The target was a BglG family transcriptional antiterminator from Bacillales, or possibly one domain of it.

Target sequence: MTLLKEKAVKLDVELDNAVEAIRLSGELLVETGCATEEYTQAMIDGYKRVGPYIVIAPGIAIPHSRPDNGTLQSGFSLIRLKQPIPFGHEKNDPVKLVCAISGVGDNGHIEMLQKIAMVLGDKDKFNKIMHAKDYDELSKIITI

Starting minibinder sequence: LKKKTKEEIEEIVVEKATEFMKAEYPDDQELATEEQKKKEKEQLEAIKKILRVMLDKIYNGEQ

Predicted structure:
């Protein structure tokens, strides 16, 4: 499991709002050497300026920004929220899982999106992710 | 979740894929070359394909 490191996973997290969830998701990418602090801020700024575009499916947000805002290596962060948080999306709120991506190279974000979308779109795997007790269980479900 | 028709899925796919690209290629890059425009079109289609599979499974799949 090289693309989703243990340090990049937080389970049953309590956070006040969407901005803090995005901030933490970016900080986990920074802590694992996948992105810079500038990348984290760019994700926050994009959310505030454009709205909840990162909420791609019911309950699922995938924070991302332009690679030249500070991606360093390909990787994920993953936050399972203890209480679902509204991100302001008319149909997909509230969010219960936040998976930020950092993808290097011309198609890096697309490649990372494909990997995580195959997992999160599988209802059985998604349910197992939502009930995993720790990273060891989670890493067996997310084999990317 | 309510099941969705192919047309409803495609509408969502187009919206979300376009928004995903917007985060990577901001609107203020109006002076793109023909090669850049072709690359962006190819990337958009790749994202649509990914999201179409994901969203169809979320709304209409069985587990």
């Amino acid at each position: 499991m090289t693309l989703l490191k243990e340090k990049a996973v937080k389970l049953d997290v309590e956070l006040d709002n969407a901005v803090e969830a995005i901030r933490l998701s970016g900080e986990l990418l920074v802590e694992t050497g996948c992105a810079t602090e500038e990348y984290t801020q760019a994700m926050i700024d994009g959310y505030k300026r454009v709205g909840p575009y990162i909420v791609i499916a019911p309950g699922i947000a995938i924070p991302h920004s332009r690679p030249d805002n500070g991606t360093l290596q390909s990787g994920f962060s993953l936050i399972r929220l203890k209480q679902p948080i509204p991100f302001g999306h008319e149909k997909n709120d509230p969010v219960k899982l936040v998976c930020a991506i950092s993808g290097v190279g011309d198609n890096g974000h697309i490649e990372m999106l494909q990997k995580i979308a195959m997992v999160l779109g599988d209802k059985d795997k998604f349910n197992k992710i939502m009930h995993a007790k720790d990273y060891d269980e989670l890493s067996k479900i997310i084999t990317i | 979740l309510k099941k969705k028709t192919k047309e409803e899925i495609e509408e969502i796919v187009v919206e979300k894929a376009t928004e995903f690209m917007k985060a990577e290629y901001p609107d203020d890059q109006e002076l793109a070359t023909e090669e850049q425009k072709k690359k962006e079109k190819e990337q958009l289609e790749a994202i649509k394909k990914i999201l179409r599979v994901m969203l169809d499974k979320i709304y209409n799949g069985e587990q």

All structures and binding outcomes described here were predicted by computation, and none was measured.

When I50Y was made, the binder was predicted to bind far worse than the starting design. I50, on the binder's second helix, had rested against target L113 and Q114. The tyrosine kept Q114 but traded L113 for I110, while binder I47 and L51 took up contact with L113. The rearrangement suggested that the ring was too bulky to sit where the isoleucine had.

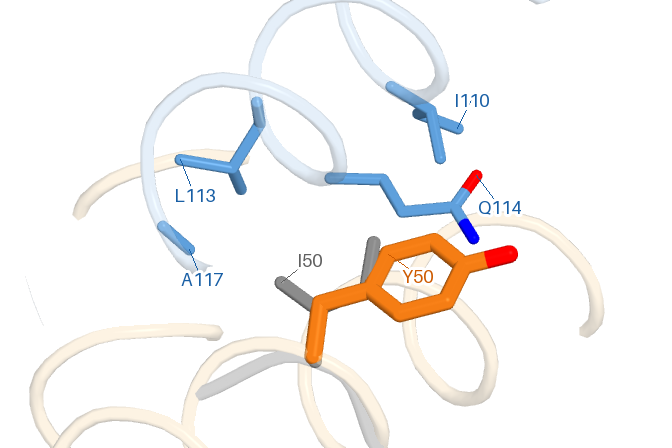
The I50Y site, with the old side chain in gray, the new one in orange, and target I110, L113, Q114 and A117 in blue. Throughout, dashed lines are the polar contacts of just the one model drawn; only those that persist from model to model count as bonds in the text.

Bearing the L1W substitution, the binder was expected to bind much less strongly. Its N-terminal leucine had lain against P58 in a target loop, whereas the tryptophan mutant could not be placed reliably on the target. The indole may have been too large, but there were no dependable contacts to confirm this.

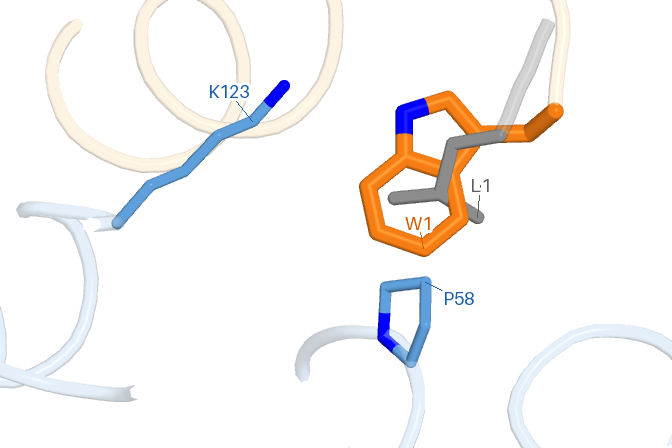
L1W beside target P58 and K123.

Basically, Y59L pushed predicted binding sharply downward. Y59, near the end of the binder's second helix, had also touched target P58, and the mutant had no well-defined binding mode. Aromatic rings often stack favorably on proline, an interaction that leucine, although hydrophobic, might not have replaced.

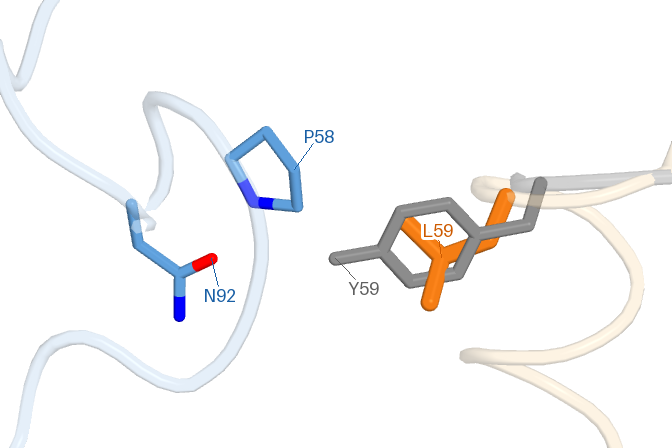
Y59L with target P58 and N92.

With I58T in place, the binder was modelled to bind far worse. I58, on the second helix, had packed against target G121, and the mutant's position on the target was uncertain. Glycine leaves room for a partner's side chain to approach the backbone, and the smaller, more polar threonine probably covered that surface poorly.

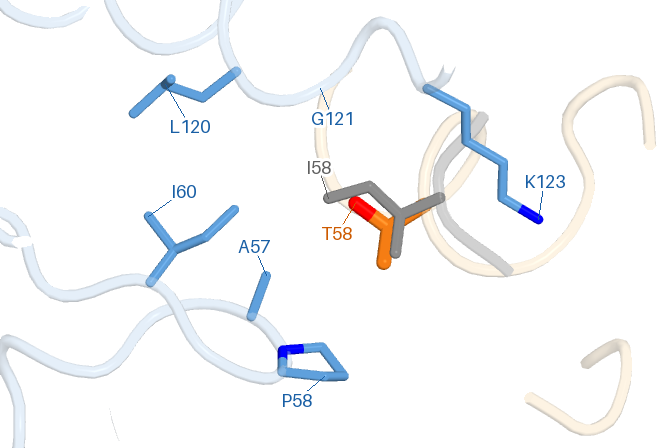
I58T among target A57, P58, I60, L120, G121 and K123.

Carrying I47T, the binder bound with roughly unchanged predicted strength, and the starting design remained the running best. I47, on the second helix, had leaned on target I110, while threonine only grazed I110 and L113. The same exchange that had been costly at binder position 58 was tolerated here, implying that this contact contributed little.

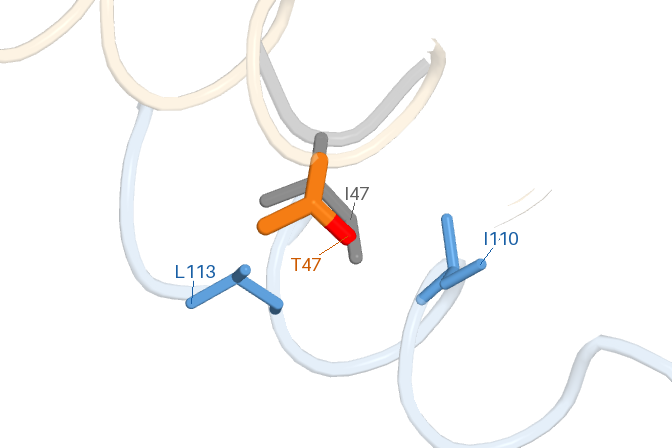
I47T next to target I110 and L113.

In essence, Q43L moved computed binding downward. From the binder's second helix, Q43 had formed hydrogen bonds to the backbone of target D106 and to N107, besides touching I110. Leucine, which has no side-chain amide, retained only the I110 contact. Binder F20 and K39 also lost some packing, and new hydrogen bonds to target R49 and R66 apparently did not compensate.

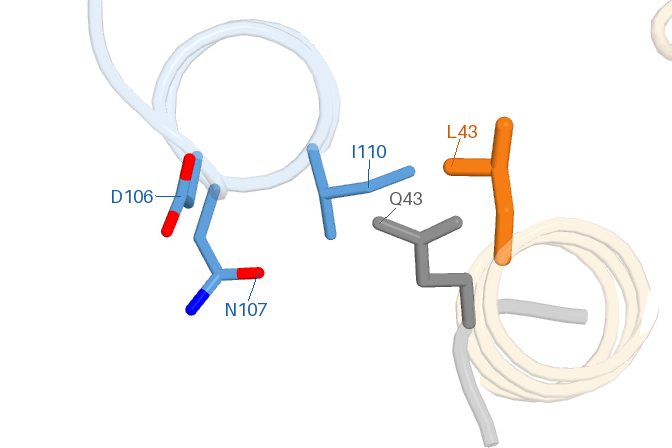
Q43L facing target D106, N107 and I110.

When Q43V was made instead, the binder was again predicted to bind worse than the running best. Valine lacked the glutamine's hydrogen bonds and scarcely reached target I110, and contacts along the binder's first helix shifted. Together, the two mutants suggested that a nonpolar side chain could not stand in for the amide at this polar edge of the site.

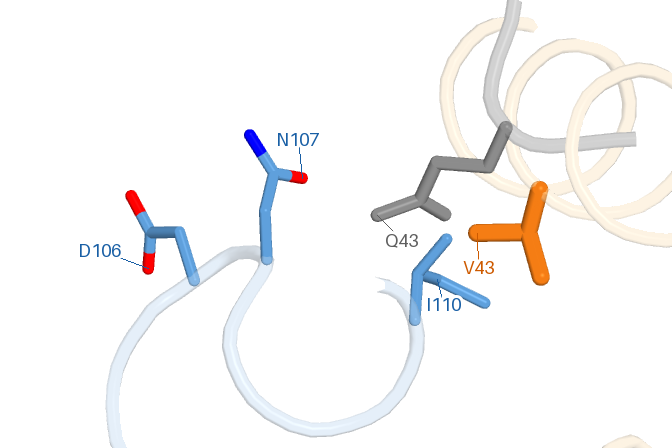
Q43V with target D106, N107 and I110.

Bearing K57Y, the binder was expected to hold the target far less strongly. K57, on the second helix, had lain against target G121, and no trustworthy arrangement emerged for the mutant. A rigid ring may have fitted less easily than the flexible lysine, or the positive charge may have mattered near target D122 and D124, although no salt bridge had been seen there.

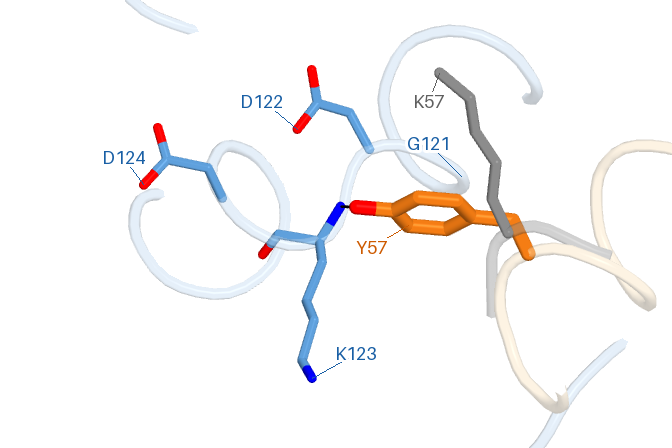
K57Y alongside target G121, D122, K123 and D124.

Put simply, I58E drove modelled binding steeply downward. The mutation put a carboxylate where the binder's isoleucine had covered target G121, and the complex could no longer be predicted with confidence. As with threonine, the likely cause was the loss of a nonpolar side chain, here perhaps compounded by the cost of burying a charge.

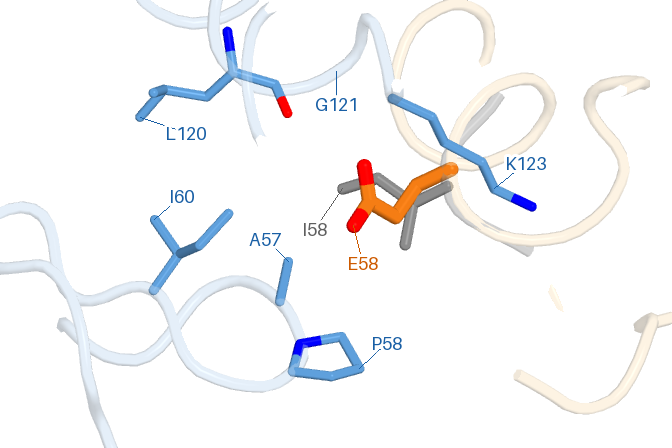
I58E laid onto the earlier design's pose, with target A57, P58, I60, L120, G121 and K123.

Once F20N was introduced, the binder was predicted to bind far worse. F20 had projected from the first helix to meet target H64, I101, H109 and L113, whereas the mutant found no reliable placement. A small, polar amide presumably could not fill the space that the phenyl ring had occupied among these histidines and aliphatic groups.

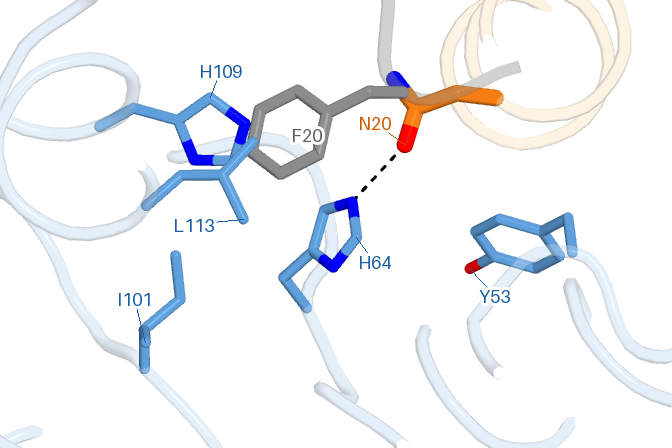
F20N amid target Y53, H64, I101, H109 and L113.

With the E19L substitution, the binder was computed to bind more strongly, and this mutant became the running best. E19, on the first helix, had touched target Y53, and leucine reached both Y53 and V50, a nonpolar patch that plausibly suited it better than a carboxylate. Next door, binder F20 exchanged target I101, H109 and L113 for Y53 and I56, and binder A23 gained a backbone hydrogen bond with target R49. The benefit may therefore have extended beyond the new side chain.

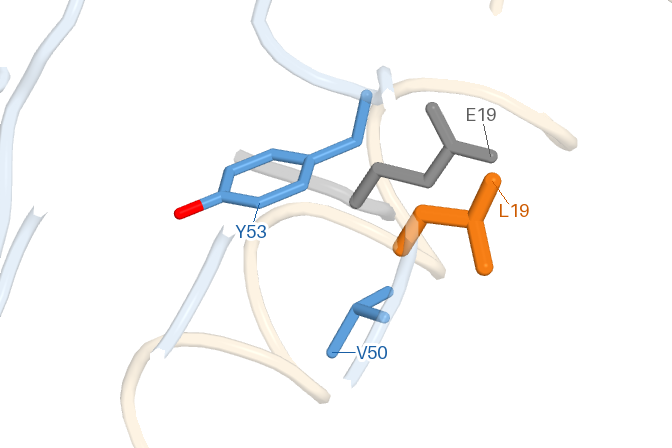
E19L against target V50 and Y53.

Basically, adding M54F to the E19L design pushed predicted binding upward, making E19L/M54F the running best. M54, on the binder's second helix, had contacted target I56, A117, L120 and G121. Phenylalanine kept all of these and added A57, so its broad, rigid ring probably filled the hydrophobic hollow more completely. Binder I58 shifted from target G121 to A57, and binder K39 and V53 lost packing with target D106 and M118, respectively.

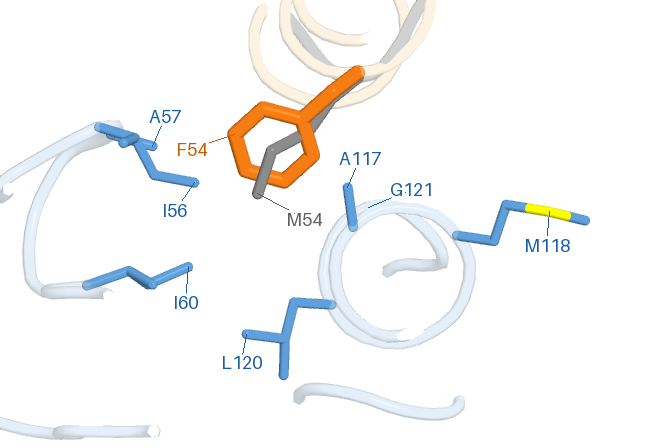
M54F among target I56, A57, I60, A117, M118, L120 and G121.

When A46E was made in E19L/M54F, the binder was expected to bind worse. Alanine and glutamate at this second-helix position both merely brushed target I110, so the local contacts did not explain the result. Farther away, binder L19 and A23 lost target V50, and binder F20 traded target Y53 for L113, hinting at a change in how the first helix was seated.

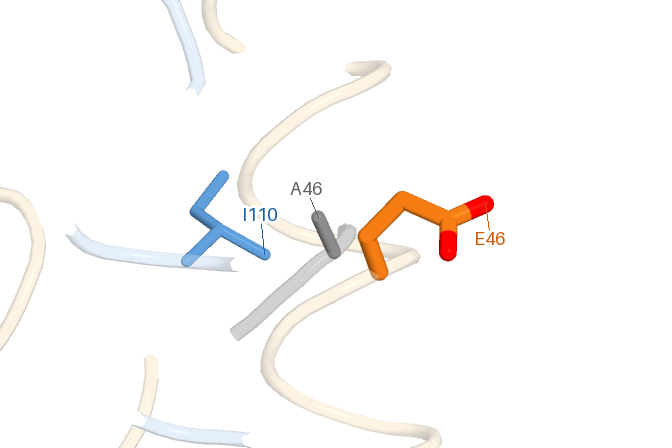
A46E near target I110.

Bearing K57R, the binder had about the same predicted affinity as the running best, and the mutation was not kept. Arginine lay against target G121 just as lysine had. Set beside the earlier tyrosine mutant, this suggested that the position accepted long, flexible, positively charged side chains, without separating the effect of shape from that of charge.

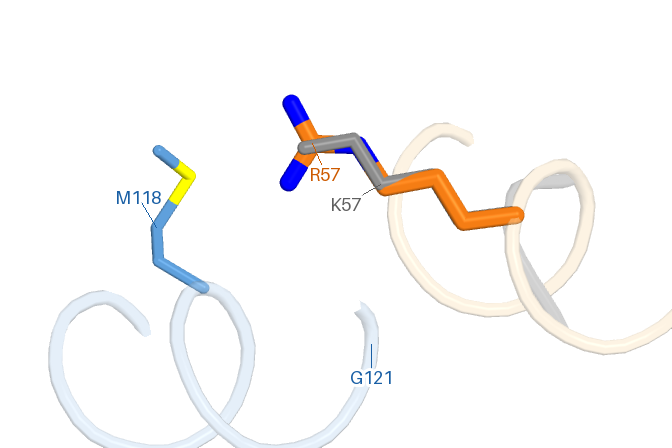
K57R beside target M118 and G121.

In short, F54Y sent computed binding far below that of the running best. Tyrosine met the same target residues as phenylalanine, namely I56, A57, A117, L120 and G121, while binder K57 lost target G121 and binder K39 regained packing with target D106. These contacts alone hardly accounted for so large a drop. A likely explanation was that the added hydroxyl had to shed water in a nonpolar hollow without gaining a hydrogen bond in return.

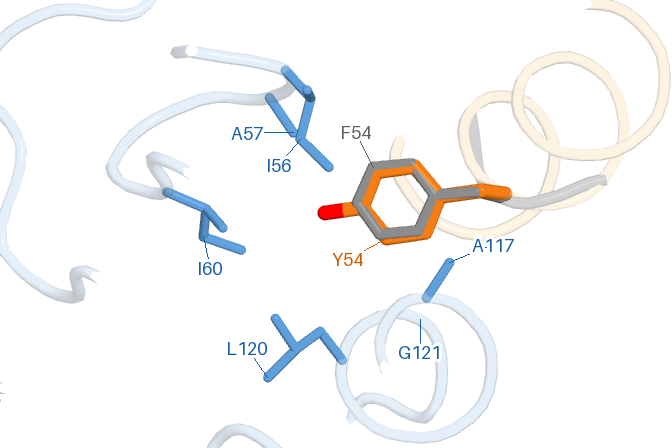
F54Y surrounded by target I56, A57, I60, A117, L120 and G121.

With P26L in place, the binder was modelled to bind worse than the running best. P26, in the loop between the binder's helices, had rested on target R49, as did the leucine. However, binder L19 lost target V50, and binder F20 moved from target Y53 and I56 back to I101, H109 and L113. Proline's constrained backbone may have helped hold the first helix in the arrangement that had appeared with E19L.

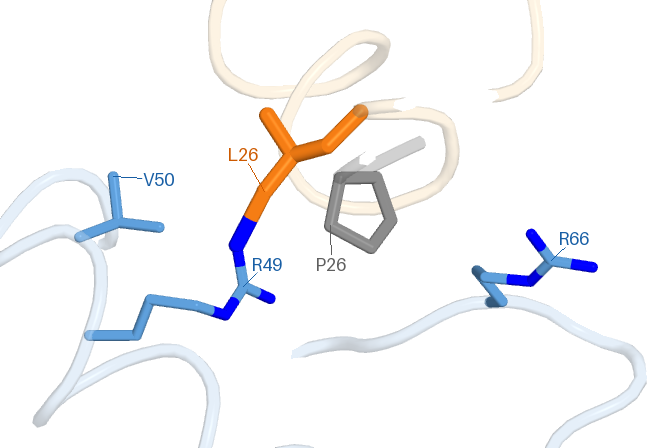
P26L with target R49, V50 and R66.

The best design overall was E19L/M54F, which was predicted to bind far better than the starting design and had a confidently modelled interface.

Final sequence: LKKKTKEEIEEIVVEKATLFMKAEYPDDQELATEEQKKKEKEQLEAIKKILRVFLDKIYNGEQ

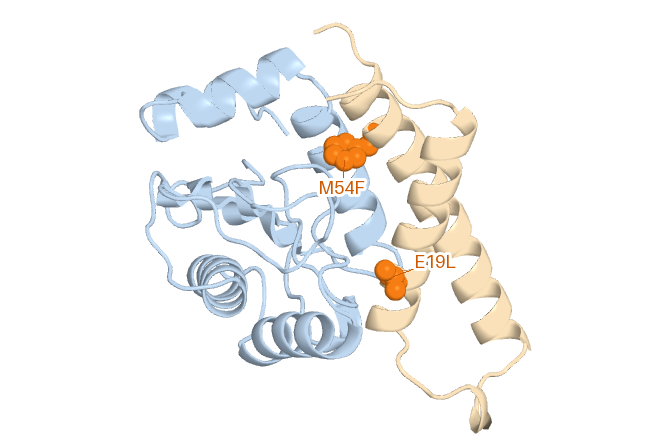
The whole final complex, with the target in pale blue, the binder in pale orange, and the side chains changed by E19L/M54F as orange spheres.

Taken together, the predictions favored well-fitted nonpolar side chains on both binder helices. On the first, they preferred leucine at position 19 against target V50 and Y53, and phenylalanine at 20 against target Y53, I56 and H64. On the second, they preferred phenylalanine at 54 in the hollow lined by target I56, A57, A117, L120 and G121, flanked by isoleucines at binder positions 50 and 58. Polar side chains had a place at the margins, with glutamine at 43 hydrogen bonding to target D106 and N107, and lysine or arginine at 57 beside target G121. The predictions also favored keeping binder L1, P26 and Y59, although Y59 was not among the final design's contacts, while position 47 tolerated threonine.

The changes to avoid in the binder, by these predictions, were bulky aromatics at 1, 50 and 57, polar or charged replacements at 20 and 58, aliphatic replacements at 43, leucine at 26 or 59, and glutamate at 46. Position 54 drew the finest distinction, since a phenyl ring was favored there and the same ring bearing a hydroxyl was strongly disfavored.